Mutating a Helical Minibinder Against a Hookworm Glutathione Transferase

The target was a glutathione transferase from the hookworm Ancylostoma ceylanicum, possibly only one domain of it. Its site was largely helical, with nonpolar residues lying alongside lysines and histidines.

Target sequence: MAGEKGLDMMTIRVFHDAVQYKLTYFNGRGRAECARQDNLKKDVLLPARDKFFGFLTKFLKKNSSGFLVGDSVTWVDLLIAEHVSSMQSKVPEYLEGFPEVKAHMEKVHSIPKIKKWIESRPASDY

Starting binder, 84 residues: NKLIKILKKMKKEFKKARKDYPDDEDIKELEEIFNDYFDDVINLIKKLEKSGDEEELEEVADVAFDLLMAHFALLAAVLIRKNQ

Co-folded model of the target and the binder:
Amino acid sequence: MAGEKGLDMMTIRVFHDAVQYKLTYFNGRGRAECARQDNLKKDVLLPARDKFFGFLTKFLKKNSSGFLVGDSVTWVDLLIAEHVSSMQSKVPEYLEGFPEVKAHMEKVHSIPKIKKWIESRPASDY
Amino acid sequence: NKLIKILKKMKKEFKKARKDYPDDEDIKELEEIFNDYFDDVINLIKKLEKSGDEEELEEVADVAFDLLMAHFALLAAVLIRKNQ
Repeated sequence: MAGEKGLDMMTIRVFHDAVQYKLTYFNGRGRAECARQDNLKKDVLLPARDKFFGFLTKFLKKNSSGFLVGDSVTWVDLLIAEHVSSMQSKVPEYLEGFPEVKAHMEKVHSIPKIKKWIESRPASDY
Repeated sequence: NKLIKILKKMKKEFKKARKDYPDDEDIKELEEIFNDYFDDVINLIKKLEKSGDEEELEEVADVAFDLLMAHFALLAAVLIRKNQ
């Protein structure tokens, strides 16, 4: 199963749902003052990161390509690399202790079309 | 409330993934994580909506982060299974 036409429709739906959830979450977060954001980071974001990256690390170790699915980039790589990059820009320690996830983000963002898109977007997207 | 609707949609997606892959331990564990937080976050959102404090409601959205992260992992896990 190459995941071409049927997967493209499911990919679009799931990607839009995930982007919608991400935007709803970060709109609520960006209004906190610095001290409250530090407590939220320590008590909520980093513990949730640990669980999430535990699964991601497991998935990445089971795949020799450096992508999450098969031997080429898919929409879930784009979703996760964008999430991770956005969170790292706001929480510098987000990737500390997770070299496989860091390498994954860097690999996905090094793809020429994706790198070009990232460099052209506004810095305030997230 | 938009956040409650989003969380309920996520719950349906976990149910579907469990139906499609009933013996998958990763999907089972991800659903358990999601369900551990789901009712408490829903109830907290409803309680804060009753109080009318929109700033606290926005902060409750931040604590739903665990649910969102479990959902991202589910999306990856499902796509991996579909590719195999």

All structures and outcomes below were model predictions, and none was tested by experiment. At the start, the binder's second helix lay against target Phe55, while its third ran from target Leu40 past Phe52 and Phe59 to the loop bearing Val69. Each mutant was made from, and compared with, the best design so far, called the incumbent.

Against the incumbent, F65S was predicted to lose on binding. Phe65, on the binder's third helix, had packed against target Leu45, Ala48, His83 and Met87. Serine only grazed Val19 and Leu45, and was probably too small and polar to fill the space the ring left.

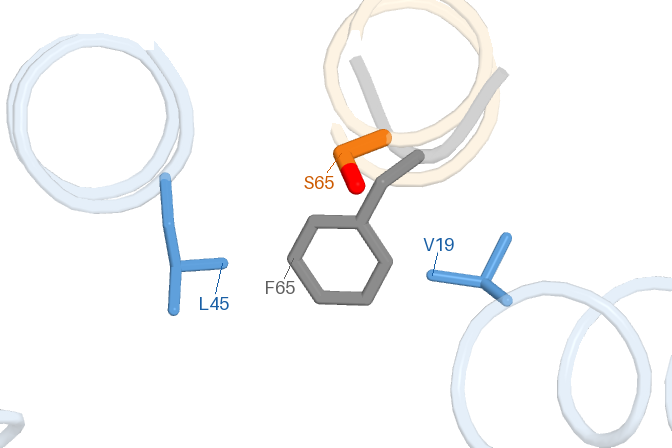
F65S near target Val19 and Leu45, with the old side chain gray, the new one orange and target residues blue. In every panel, a dashed line is a polar contact in that particular model; the discussion ignores those that don't recur across predictions.

The binder with D66L was a weaker predicted hit than the incumbent. Binder Asp66 had formed a salt bridge with target Lys51, whereas leucine packed on Ala48. The pose shifted: binder Glu58 reached target Arg36, but binder Asp26 left Phe59 and Ile33 left Phe55. Nonpolar contact apparently did not make up for the charge pair.

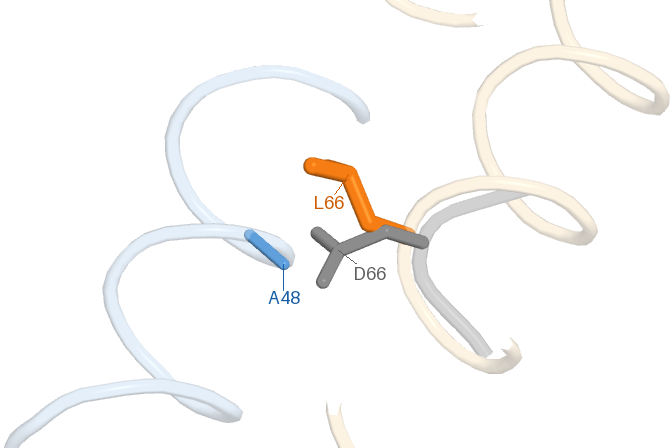
D66L beside target Ala48.

Carrying L79F, the binder greatly underperformed the incumbent in predicted binding. Leu79, near the end of its third helix, had rested on target Val69, Trp75 and Val76, but phenylalanine found no steady contact. The binder moved, gaining contacts with target Tyr21 and Lys22 while its Phe65 lost His83 and its Ala73 lost Phe52. The rigid ring probably fitted poorly where branched leucine had sat.

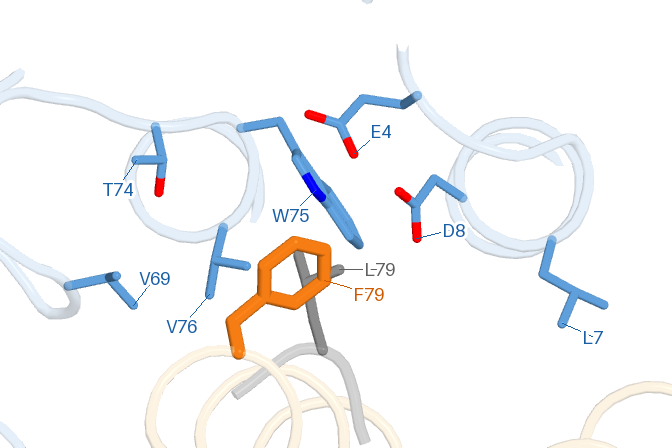
L79F with target Val69, Trp75 and Val76.

Against the incumbent, D26I was expected to lose heavily on binding. Asp26, on the binder's second helix, had touched target Phe55 and Phe59 and paired with Lys58. The mutant could not be placed reliably on the target. Isoleucine might seem suited to aromatic neighbors, but it removed the charge, which may have helped fix this helix in position.

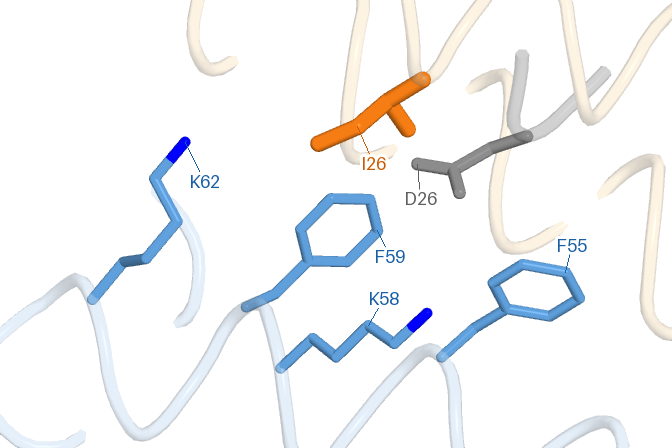
D26I with target Phe55, Lys58, Phe59 and Lys62.

The L79K mutant was a weaker hit than the incumbent in the model. Lysine kept contact with target Val69 and Val76, but exchanged Trp75 for Thr74. Its flexible chain could presumably mimic part of leucine, though its charge suited the nonpolar patch poorly. Together with L79F, this suggested that both shape and hydrophobicity mattered here.

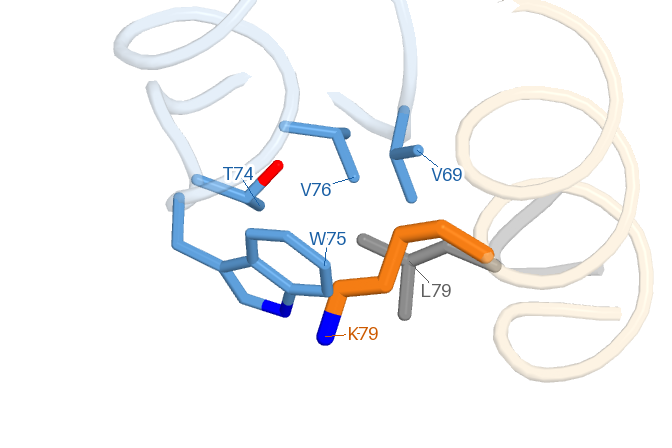
L79K among target Val69, Thr74, Trp75 and Val76.

With E59D, the binder roughly matched the incumbent in computed binding. Neither acid at this third-helix position held a steady contact with the target, so shortening the side chain had little to disturb.

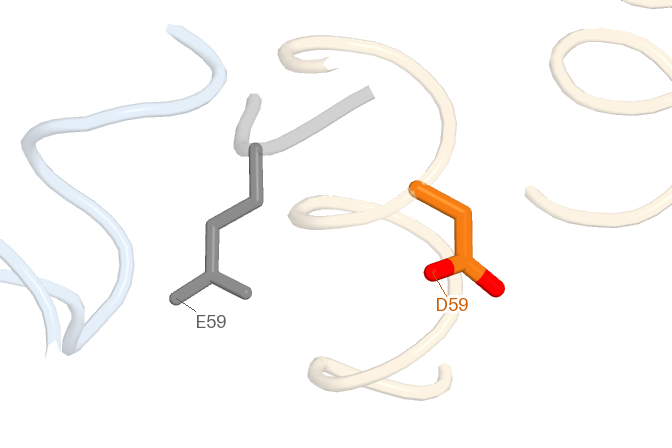
E59D, with no target residue close enough to draw.

Against the incumbent, the combination of E13D, Y37I and E58Q was predicted to lose on binding. Binder position 13, on the first helix, stayed off the interface. Isoleucine lacked the hydroxyl of binder Tyr37 and lost its hydrogen bond to target Lys51, while the new Gln58 gained contact with target Tyr25. The missing hydrogen bond was a plausible cause, but no mutant isolated it.

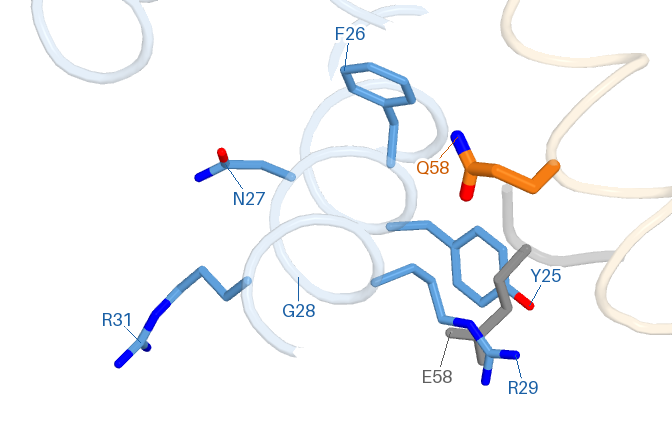
E58Q near target Tyr25, Phe26 and Arg29.

The binder with I6D, D26H and A76N was a far weaker predicted hit, and had no dependable pose. Binder Ile6 had made no steady target contact. Histidine removed the acid facing target Lys58, and asparagine put a larger, polar group where binder Ala76 had met target Phe59. Either could have hurt, as could a charge in place of Ile6, so the cause remained unresolved.

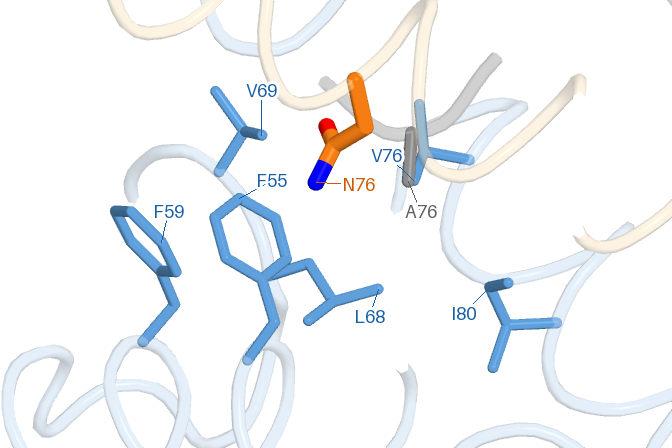
A76N near target Phe55, Phe59 and Val76.

Carrying F65D, the binder underperformed the incumbent in modelled binding. Aspartate formed a salt bridge with target Lys22 and still touched Met87, but gave up Leu45, Ala48 and His83. The pose shifted, so that target Phe52 met binder Leu30, Ile33 and Tyr37 instead of Phe72 and Ala73. As with serine, the loss of a broad nonpolar surface seemed decisive, even with a new charge pair.

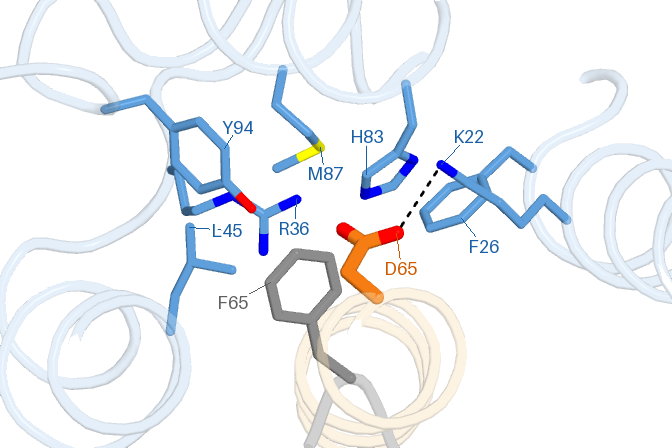
F65D with target Lys22, Leu45, His83 and Met87.

Against the incumbent, L68H was predicted to tie on binding. Binder Leu68, on the third helix, had no steady partner, whereas histidine packed on target Phe15 and His16 and hydrogen bonded to the latter. The contacts did not explain why no gain followed, and leucine was retained.

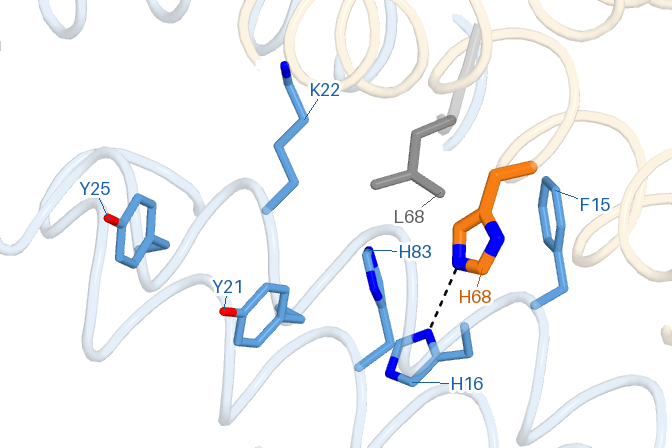
L68H beside target Phe15 and His16.

The mutant combining M10Q, D62M and N83T was a weaker computed hit. Binder position 10 remained off the interface, Met62 touched target Leu40 as aspartate had, and Thr83 touched target Val69 as asparagine had. The pose shifted, but these unchanged partners gave no clear reason for the decline.

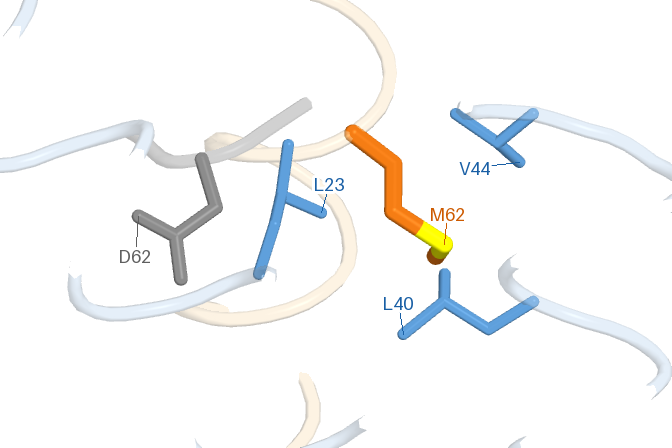
D62M with target Leu23, Leu40 and Val44.

With D26R, E55W and D62S, the binder fell far below the incumbent in predicted binding, and its placement became uncertain. Binder Glu55 had lacked a steady contact, and Asp62 had touched target Leu40. Arginine replaced the acid facing target Lys58 with a like charge. Although this mutant did not isolate that effect, every mutant lacking Asp26 had lost a reliable pose.

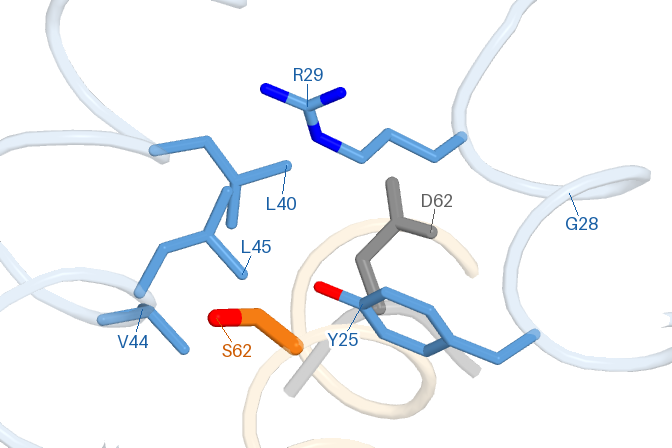
D62S near target Leu40, Val44 and Leu45, with the mutant laid onto the incumbent's pose.

Against the incumbent, A61G was expected to tie on binding. Ala61, on the binder's third helix, had no steady contact, and glycine only brushed target Lys22. Binder Ile6 reached target Phe15 and binder Phe72 reached His16, without evident benefit. The lost methyl group apparently contributed little.

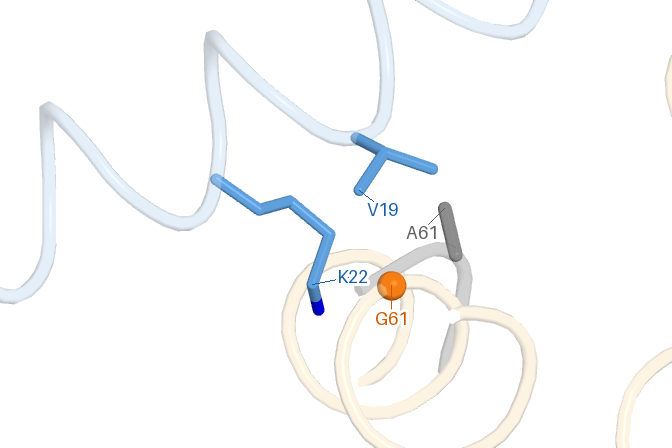
A61G near target Val19 and Lys22.

The binder with M10Y was a comparable predicted hit to the incumbent. Neither methionine nor tyrosine at this first-helix position engaged the target steadily, which probably explained the indifference to a bulky ring. The starting design remained the incumbent.

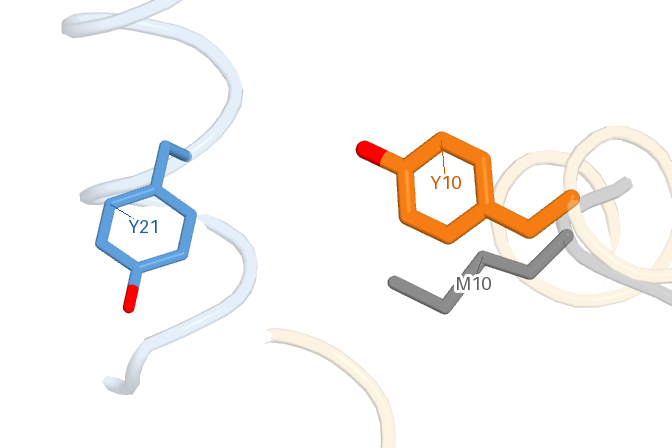
M10Y near target Tyr21.

Carrying F72L, the binder outperformed the incumbent in predicted binding. Leucine, midway along the third helix, packed on target Phe52, Leu79 and His83, just as phenylalanine had. The partners alone therefore did not explain the gain, though the smaller side chain may have seated more comfortably among them. This mutant became the incumbent.

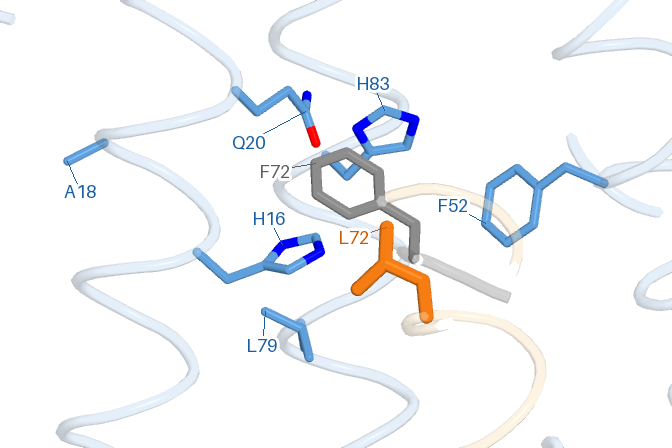
F72L among target Phe52, Leu79 and His83.

Against the new incumbent, the combination of A61P, D62M and M69L was predicted to win on binding. Binder Ala61 had by then been grazing target Leu23, and proline instead packed on Ala18 and Val19. Binder Asp62 had touched target Val44, whereas methionine lay on Leu23 and Leu45. Binder Leu69 kept methionine's contacts with target Phe52 and His83 and added Ala48.

Elsewhere, binder Glu59 paired with target Arg36, Asp66 reached Ala48 and His71 reached Ile12, while binder Glu54 lost a salt bridge to target Arg29. Broader nonpolar packing plausibly helped, but no single mutation could be credited, and D62M had also appeared in a losing mutant. All three were carried forward.

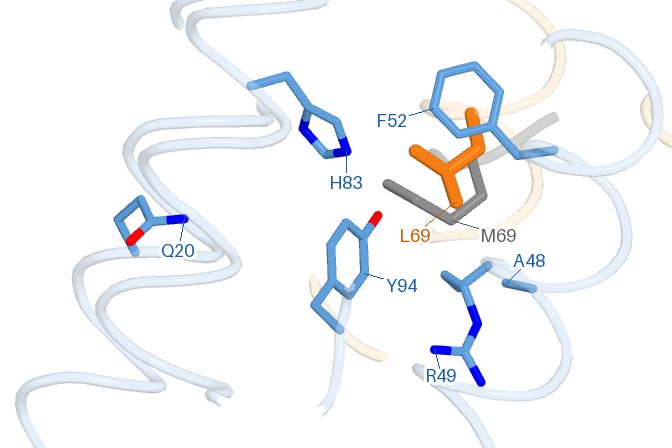
M69L with target Ala48, Phe52 and His83.

The binder with E59K was a comparable hit to this incumbent in the model. Binder Glu59 had touched target Lys22 and paired with Arg36. Lysine made neither contact, while binder Phe65 gained target Tyr94. The salt bridge appeared dispensable, or its loss was offset, and glutamate was retained.

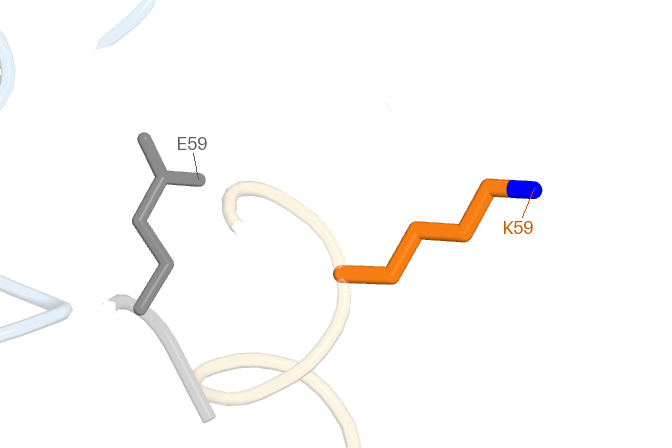
E59K, with no target residue close enough to draw.

The best design overall carried A61P, D62M, M69L and F72L. It was predicted to bind better than the start, with a confidently modelled interface.

Final binder: NKLIKILKKMKKEFKKARKDYPDDEDIKELEEIFNDYFDDVINLIKKLEKSGDEEELEEVPMVAFDLLLAHLALLAAVLIRKNQ

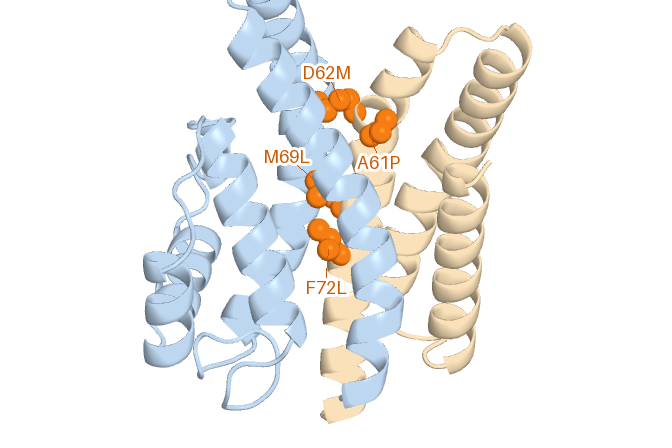
The final complex, with the target pale blue, the binder pale orange and the mutated side chains as orange spheres.

The predictions favored a largely nonpolar third helix. Binder position 65 called for a large hydrophobic group such as phenylalanine against target Leu45, Ala48, His83 and Met87. Leucine was preferred at binder position 72, against target Phe52, Leu79 and His83, and at binder position 79, against target Val69, Trp75 and Val76. Binder Pro61, Met62 and Leu69 were favored as a set.

The predictions also favored keeping binder Asp26 opposite target Lys58 and Asp66 opposite Lys51, with less certain support for Tyr37. Binder positions 10, 59 and 68 tolerated the single mutations tried. The changes to avoid were a small polar residue at 65, an aromatic or charged residue at 79, and the exchange of either lysine-facing aspartate for a hydrophobic side chain.